The target was a MerR-like DNA binding protein from Brevibacillus.

Target sequence: MYGWFQQESYYPISAGEGRHYNDYELRRHISRLERHLVEVQEALSACTKKNGALKKDLEVVRQQSPVQTQNDQTYQQPAVDKVNVKCIVATETSVTFEISGKRLTFDRDYYGNYVGEYTPGKVYVAMADYGAGQIYLSMKDDNEIWHTFRYSRIQS

Starting binder sequence: SMFMLEQMGLNVYEYLEEKQEKGISVTFKDVEKFLRKKYKYFKSPQIQKDLDEFIEFFRKFLKENGIGDGDTVSYNFSEFMRKLRQ

Modelled complex:
């Protein structure tokens, strides 16, 4: 007696207009997946490093050679301001930072993406890019993913 | 995607800062090697396409500012990121 199959019916999927947290949930999932990819990369790199270290252990430490094969020219990139930014509150959809004594809450990064993962109480070092009345802060979240936030600074 | 291009631009700057702290000069070729090593294990064709786009954009930006492939990299980070972000 042989079995037979019925083809599965296709169901239409309705899109919810104005459901912004559906967009945030998808962006959060994408960010988490990107973190998993980085973790896999780091695990593979660690495995490669371990193999190299085992080879070096077999070679015996030969002695430290004098280390002087550096270029004598100093890199001269213009300095970028660094700002310490403290996470005050982190929810599933938003983050509140303390920036220059003020608390600012973001529900998306500059590109409209998920804000990233942050730990309340932790200080993050951000790169500050100043424009005419606008400040861009770029920092790594707990997953080592860069996020940029824009805000206006009004001089008091 | 602009998200990935921004990641690359920020990672390049961080890399250059680390080398500056050690007094090591960096060329465009060193930056290219750094990026290709960093993204070597990402198999996504889109990520590899973004990587190629970023590298060419950075090379063109350096050339427009008088920095050839063998020259020590020096650039205005804010100007570069503004152009990258459009």
């Amino acid at each position: 007696m042989y079995g037979w199959f019925q083809q599965e019916s296709y169901y239409p999927i309705s899109a919810g207009e104005g459901r912004h947290y559906n967009d945030y949930e998808l962006r959060r999932h994408i960010s988490r997946l990107e973190r998993h990819l980085v973790e896999v990369q780091e695990a593979l790199s660690a495995c490669t490093k371990k193999n190299g270290a085992l080879k070096k252990d077999l070679e015996v430490v030969r002695q430290q050679s004098p280390v002087q094969t550096q270029n004598d020219q100093t890199y001269q990139q213009p300095a970028v301001d660094k700002v310490n930014v403290k996470c005050i509150v982190a929810t599933e959809t938003s983050v509140t930072f303390e920036i220059s004594g003020k608390r600012l809450t973001f529900d998306r990064d500059y590109y409209g993406n998920y804000v990233g993962e942050y730990t309340p109480g932790k200080v993050y070092v951000a790169m500050a890019d100043y424009g005419a009345g606008q400040i861009y802060l770029s920092m790594k979240d707990d997953n080592e993913i860069w996020h940029t936030f824009r805000y206006s600074r009004i001089q008091s | 995607s602009m998200f990935m291009l921004e990641q690359m631009g920020l990672n390049v700057y961080e890399y250059l800062e680390e080398k500056q702290e050690k007094g090591i000069s960096v060329t465009f070729k060193d930056v290219e090697k750094f990026l290709r090593k960093k993204y070597k294990y990402f198999k996504s064709p889109q990520i590899q396409k973004d990587l190629d786009e970023f590298i060419e954009f950075f090379r063109k930006f350096l050339k427009e500012n008088g920095i050839g492939d063998g020259d020590t990299v020096s650039y205005n980070f804010s100007e570069f990121m503004r152009k990258l972000r459009q």

All structures and binding changes here were computed, and none was confirmed by measurement.

The first step changed binder phenylalanine 77 to tryptophan, in helix 4, where the ring rested against target Val80 and Met127. This yielded a binder predicted to match the starting design, which remained the current lead. Tryptophan touched the same pair, so its extra bulk apparently added little.

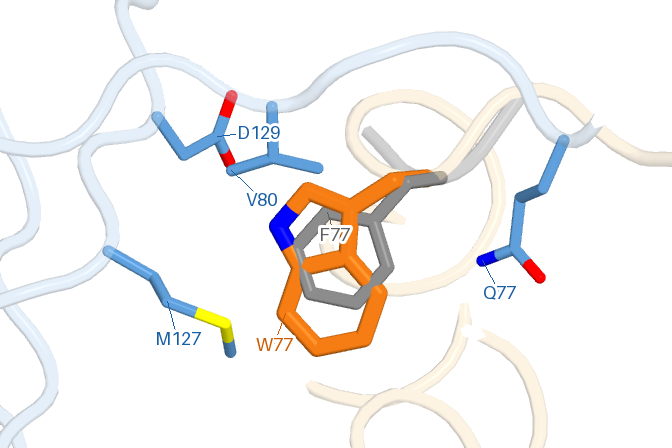
Phenylalanine 77 to tryptophan near target Val80 and Met127, with the old side chain gray, the new one orange and target residues blue. Each close-up shows one of several predicted models, with close polar atoms joined by dashes; the text counts only contacts that most of the models share.

Step two changed tyrosine 13 to glycine in helix 1. The tyrosine lay against target Gln77, Val80 and Met127 and hydrogen-bonded to the Val80 backbone. The complex was predicted to be less stable. No reliable pose emerged, but glycine presumably left that patch uncovered and may have loosened the helix.

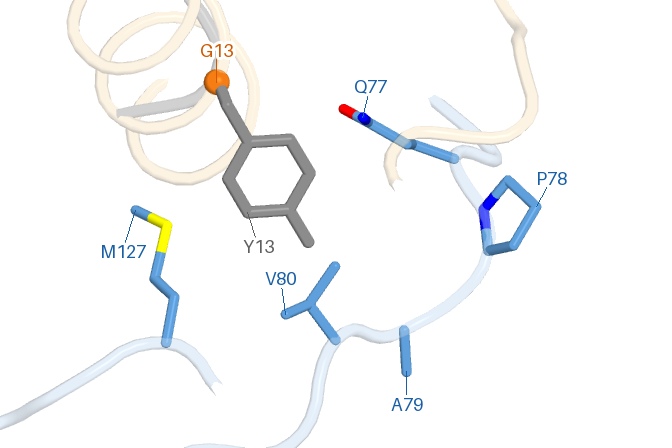
Tyrosine 13 to glycine, laid onto the earlier pose, near target Gln77, Val80 and Met127.

Step three changed binder tyrosine 75 to phenylalanine, at a loop position touching target Gln77. In the model, complex formation seemed unaffected. The pose shifted, the ring only grazed target Gln77 and Pro78, and binder Glu6 settled against target Thr148. The hydroxyl appeared dispensable.

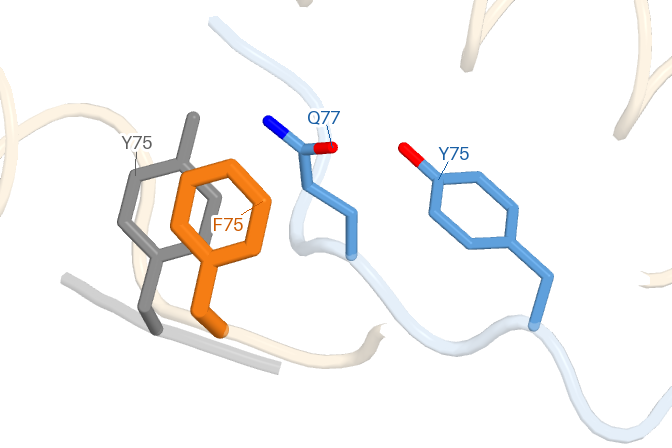
Binder tyrosine 75 to phenylalanine, beside the target's own Tyr75 and Gln77.

Step four paired asparagine 11 to leucine with tyrosine 75 to serine. Asn11, in helix 1, hydrogen-bonded to target Trp146, while the tyrosine met target Gln77. The pair lost heavily on predicted binding. It could not be placed reliably, and either lost contact could have been responsible.

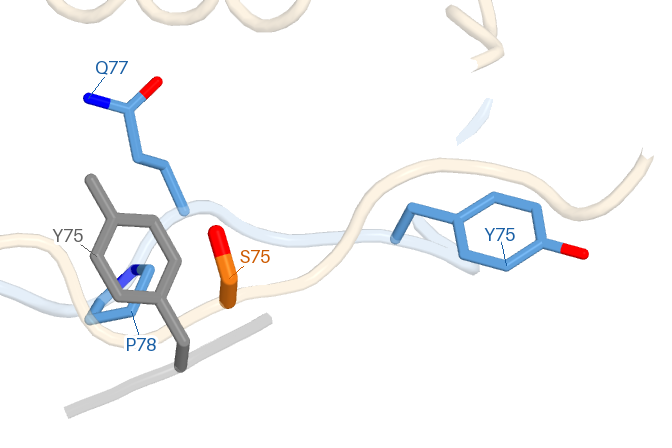
Binder tyrosine 75 to serine, near target Gln77 and Pro78.

Step five changed serine 74 to asparagine and tyrosine 75 to leucine. The serine hydrogen-bonded to the backbone of target Gln76, and the tyrosine leaned on target Gln77. Affinity was estimated to be higher, and this variant became the current lead. In a shifted pose, Asn74 lay against target Gln77 and the Leu75 backbone hydrogen-bonded to it. The loop may have fitted better, though neither edit was tested alone.

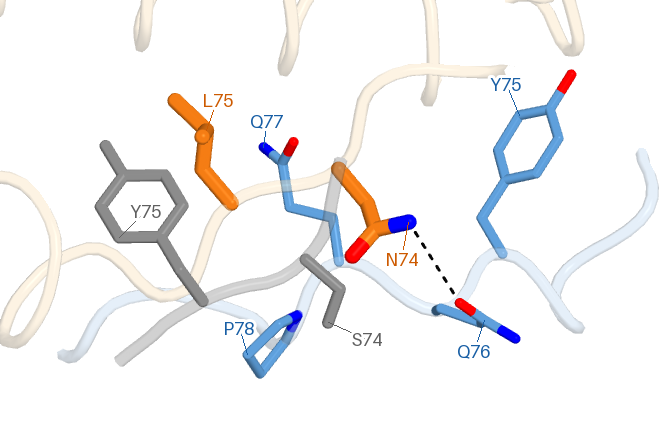
Serine 74 to asparagine and tyrosine 75 to leucine, near target Gln76 and Gln77.

Step six combined asparagine 74 to serine with asparagine 76 to aspartate. In that loop, Asn74 touched target Gln77, and Asn76 brushed target Pro78. The resulting binder was predicted to equal the current lead. Ser74 only skimmed those residues and Asp76 made no lasting contact, hinting that neither asparagine was essential.

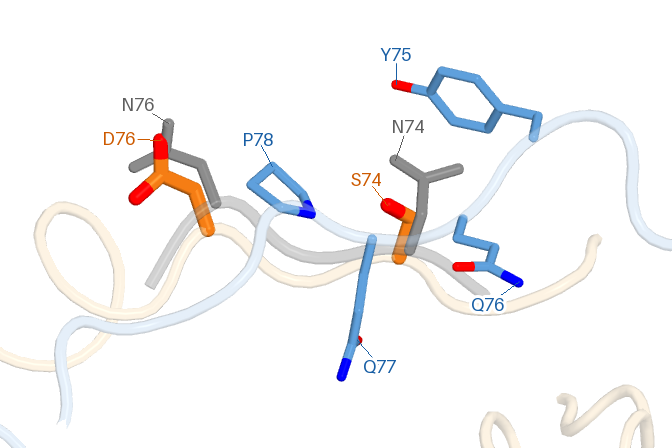
Asparagine 74 to serine and asparagine 76 to aspartate, near target Gln77 and Pro78.

Step seven made two loop edits, glycine 23 to alanine and leucine 75 to serine. The glycine grazed target Tyr75, and the leucine backbone bonded to target Gln77. The modelled complex was less stable. Neither new residue held a contact, the pose moved, and binder Tyr13 and Gln20 lost contacts along target Gln77 and Pro78. A bulky residue 75 may have braced this region, although the alanine could have shared the blame.

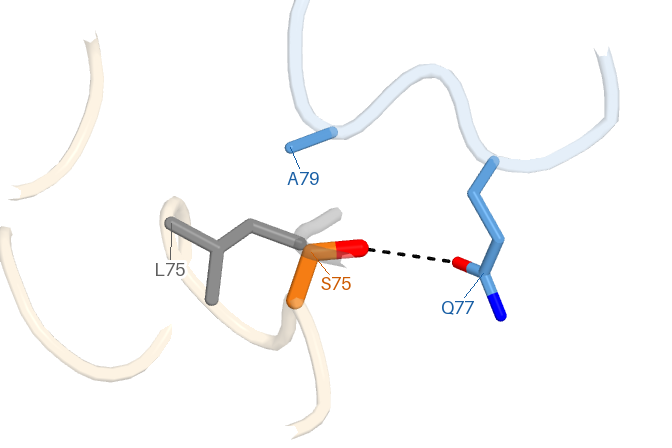
Leucine 75 to serine, near target Gln77 and Ala79.

Step eight changed tyrosine 13 to phenylalanine and serine 78 to asparagine. Tyr13 touched target Gln77, Val80 and Met127 and bonded to the Pro78 backbone, while Ser78, in helix 4, hydrogen-bonded to target Asp129. Predicted complex formation seemed unchanged. Phe13 still covered Val80 and Met127, and Asn78 rested on Asp129, suggesting that the ring at 13 mattered more than its hydroxyl.

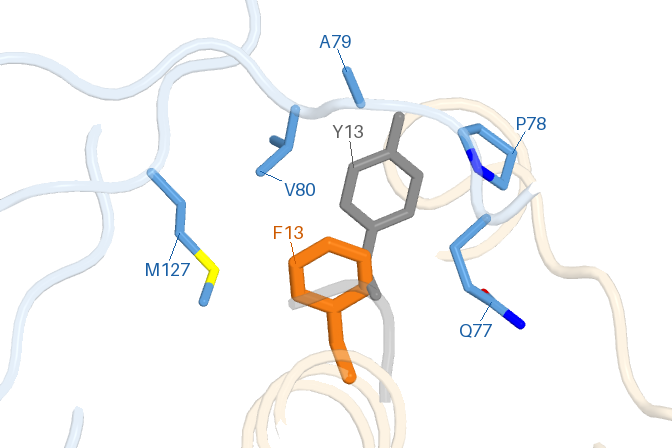
Tyrosine 13 to phenylalanine, near target Pro78, Val80 and Met127.

Step nine changed glutamine 7 to serine and isoleucine 47 to valine. Gln7, in helix 1, lay against target Trp146 and bonded to its backbone; Ile47, in helix 3, had no regular target partner. The prediction was a tie. Ser7 hardly reached Trp146 and Val47 stayed uninvolved, but new contacts from binder Phe3 and Glu6 to target Tyr111 and Thr148, respectively, perhaps compensated.

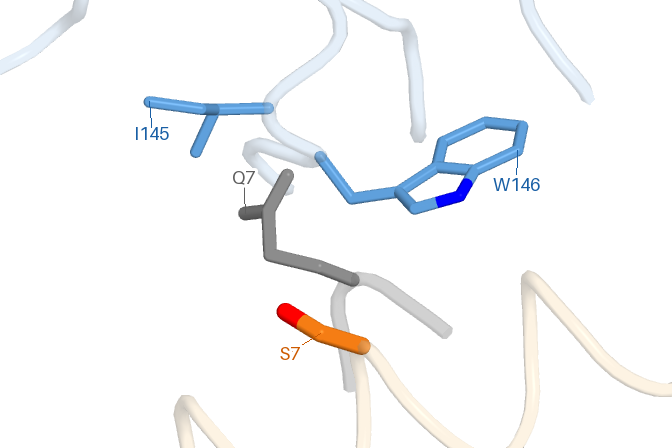
Glutamine 7 to serine, near target Ile145 and Trp146.

Step ten changed phenylalanine 3 to tyrosine, early in helix 1, where the ring met target His147. Estimated affinity fell far below that of the current lead. The tyrosine lay against target Tyr111 instead, and binder Gln20 reached target Gln76. The original niche probably accommodated a hydroxyl poorly.

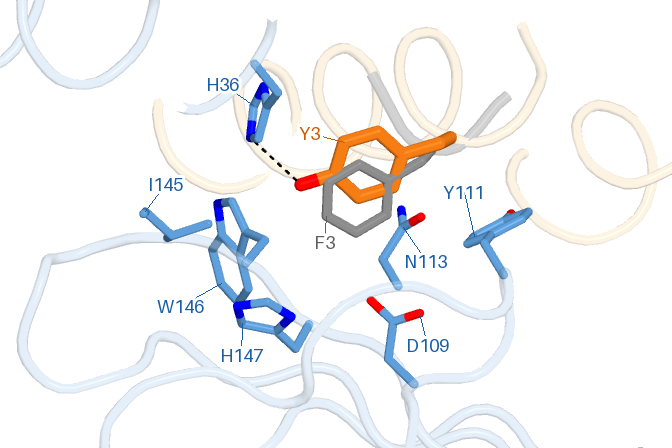
Phenylalanine 3 to tyrosine, near target Tyr111 and His147.

Step eleven combined phenylalanine 3 to isoleucine with lysine 37 to alanine. Phe3 touched target His147, while Lys37, in helix 2, held no target contact. This yielded a much looser predicted binder. The pose shifted, Ile3 met target Asn113, and Ala37 remained uninvolved. Losing the flat ring seemed the likelier cause, though it was not isolated.

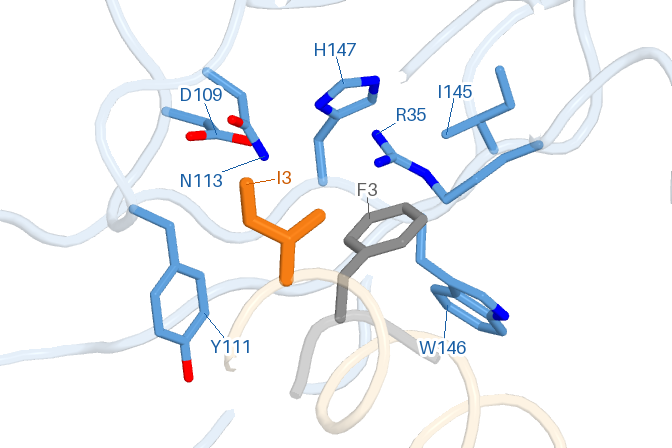
Phenylalanine 3 to isoleucine, near target Asn113 and His147.

Step twelve changed arginine 85 to valine in helix 4. The arginine formed a salt bridge with target Asp129 and lay along target Tyr136. The complex was predicted to be far less stable. There was no dependable pose, but a short, neutral valine presumably lacked both the reach and the charge needed.

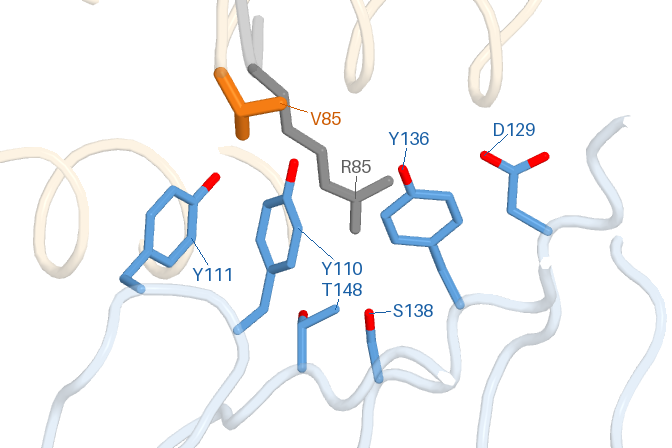
Arginine 85 to valine, laid onto the earlier pose, near target Asp129 and Tyr136.

Step thirteen changed glutamine 7 to asparagine and phenylalanine 42 to tyrosine. Gln7 engaged target Trp146, while the loop residue Phe42 had no lasting contact in the current lead. In the model, the pair favored complex formation, and both edits were kept. Asn7 preserved the Trp146 contacts, Tyr42 met target Glu42, and the shifted pose brought binder Phe3 against target Tyr111 and Asn113. That broader contact may explain the gain, with either edit possibly responsible.

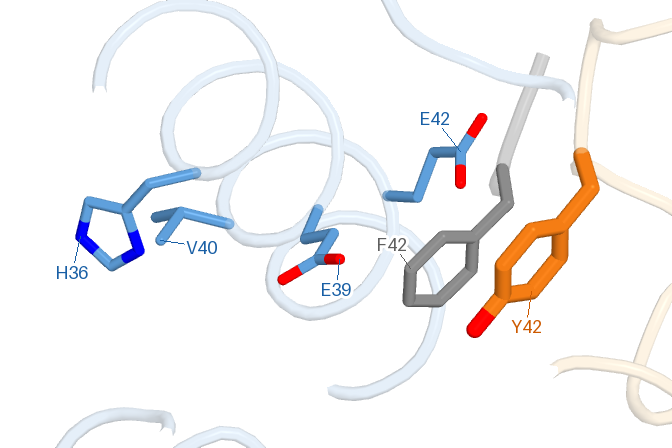
Binder phenylalanine 42 to tyrosine, near target Glu39 and Glu42.

Step fourteen combined glutamate 17 to glutamine with phenylalanine 77 to tyrosine. Glu17, in helix 1, formed a salt bridge with target Lys82, and Phe77 touched target Val80, Met127 and Asp129. Predicted binding tied, so the current lead stayed. Gln17 lost the bridge, and Tyr77 kept Val80 and Met127. As the pose moved, binder Arg82 gained a salt bridge to target Asp129 and binder Arg85 a hydrogen bond to target Ser138, so gains and losses may have cancelled.

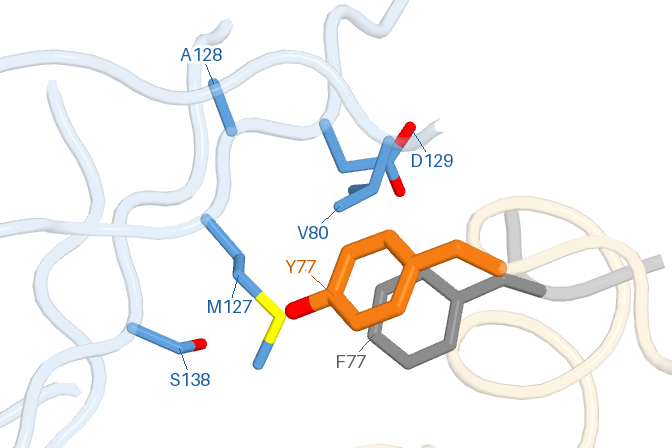
Phenylalanine 77 to tyrosine, near target Val80, Met127 and Asp129.

Step fifteen applied phenylalanine 77 to tyrosine alone, against those same target residues Val80, Met127 and Asp129. Affinity was estimated to be higher, making this the current lead. Tyr77 kept all those contacts, and the new bonds from binder Arg82 and Arg85 reappeared, probably through the shifted pose. The comparison implied that neutralizing Glu17 had offset this benefit.

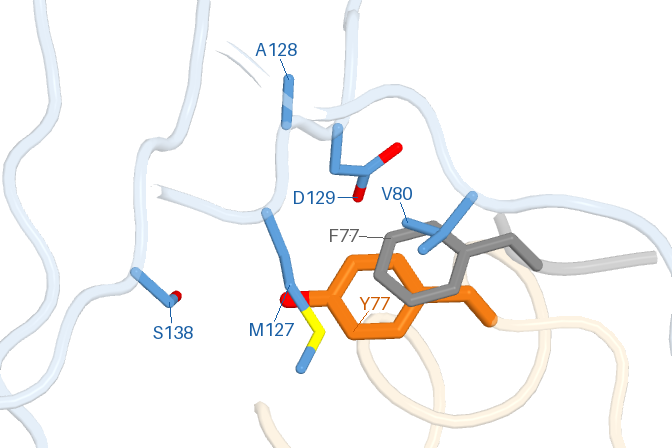
Phenylalanine 77 to tyrosine, near target Met127, Asp129 and Ser138.

Step sixteen changed glutamate 6 to histidine in helix 1. The glutamate hydrogen-bonded to target Tyr111 and Thr148 and rested against that tyrosine. The result was a far looser predicted binder. His6 retained Tyr111 but not Thr148, while binder Phe3 lost target Ile145 and binder Arg85 lost its bond to target Ser138. The ring apparently could not bridge both partners as the carboxylate had.

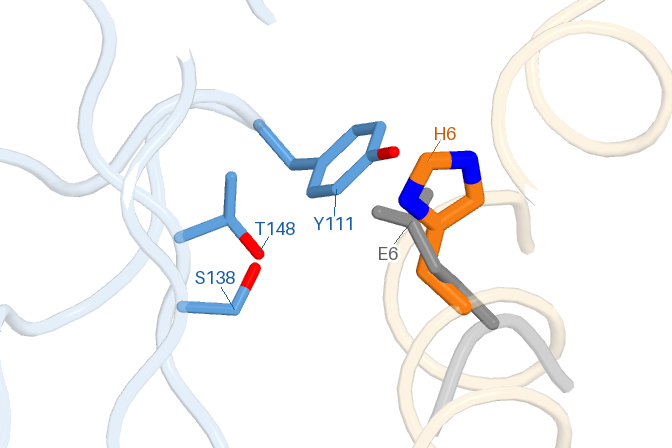
Glutamate 6 to histidine, near target Tyr111 and Thr148.

Step seventeen changed leucine 10 to glutamine and asparagine 74 to tyrosine. Leu10, in helix 1, nestled against target Ser138 and Trp146, and Asn74 touched target Gln77. The computed complex was much less stable. No trustworthy pose resulted; a polar amide may have suited Trp146 poorly, but the larger loop residue could also have hurt.

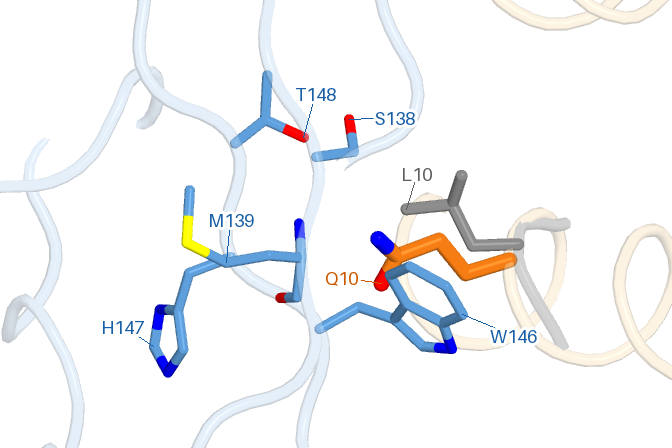
Leucine 10 to glutamine, laid onto the earlier pose, near target Ser138 and Trp146.

Step eighteen paired phenylalanine 3 to aspartate with leucine 10 to tyrosine. Phe3 sat among target Tyr111, Asn113, Ile145 and His147, and Leu10 against target Ser138 and Trp146. The prediction strongly disfavored complex formation. Without a reliable pose, a buried charge at 3 and crowding at 10 both remained plausible causes.

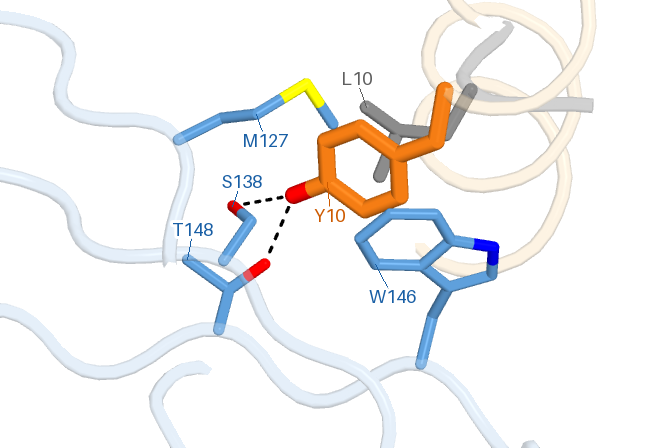
Leucine 10 to tyrosine, near target Ser138 and Trp146.

The best design was therefore the one from step fifteen, carrying Asn7, Tyr42, Asn74, Leu75 and Tyr77. It was predicted to bind far better than the start, with a confidently modelled interface.

Final binder sequence: SMFMLENMGLNVYEYLEEKQEKGISVTFKDVEKFLRKKYKYYKSPQIQKDLDEFIEFFRKFLKENGIGDGDTVNLNYSEFMRKLRQ

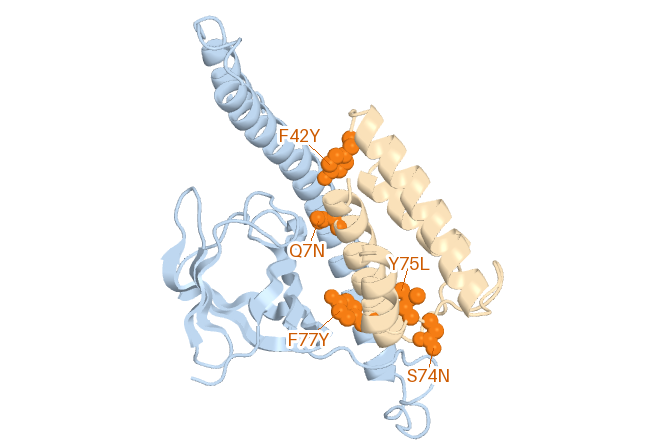
The whole final complex, with the target pale blue, the binder pale orange and side chains that differ from the start as orange spheres.

Along binder helix 1, the predictions favored phenylalanine at 3 beside target His147, glutamate at 6 between target Tyr111 and Thr148, and an aromatic ring at 13 over target Val80 and Met127. An acid at 17 suited target Lys82. On evidence from paired edits only, they also favored leucine at 10 and asparagines at 7 and 11 around target Trp146, tyrosine at 42, and leucine at 75 near target Gln77.

In helix 4, they favored tyrosine at 77 over the same Val80 and Met127 patch, and arginine at 85, joined by Arg82, pairing with target Asp129. The things to avoid were tyrosine at 3, histidine at 6, glycine at 13 and removing the charge at 17 or 85. Less certainly, so were other replacements at 3, 10 and 11, and serine at 75.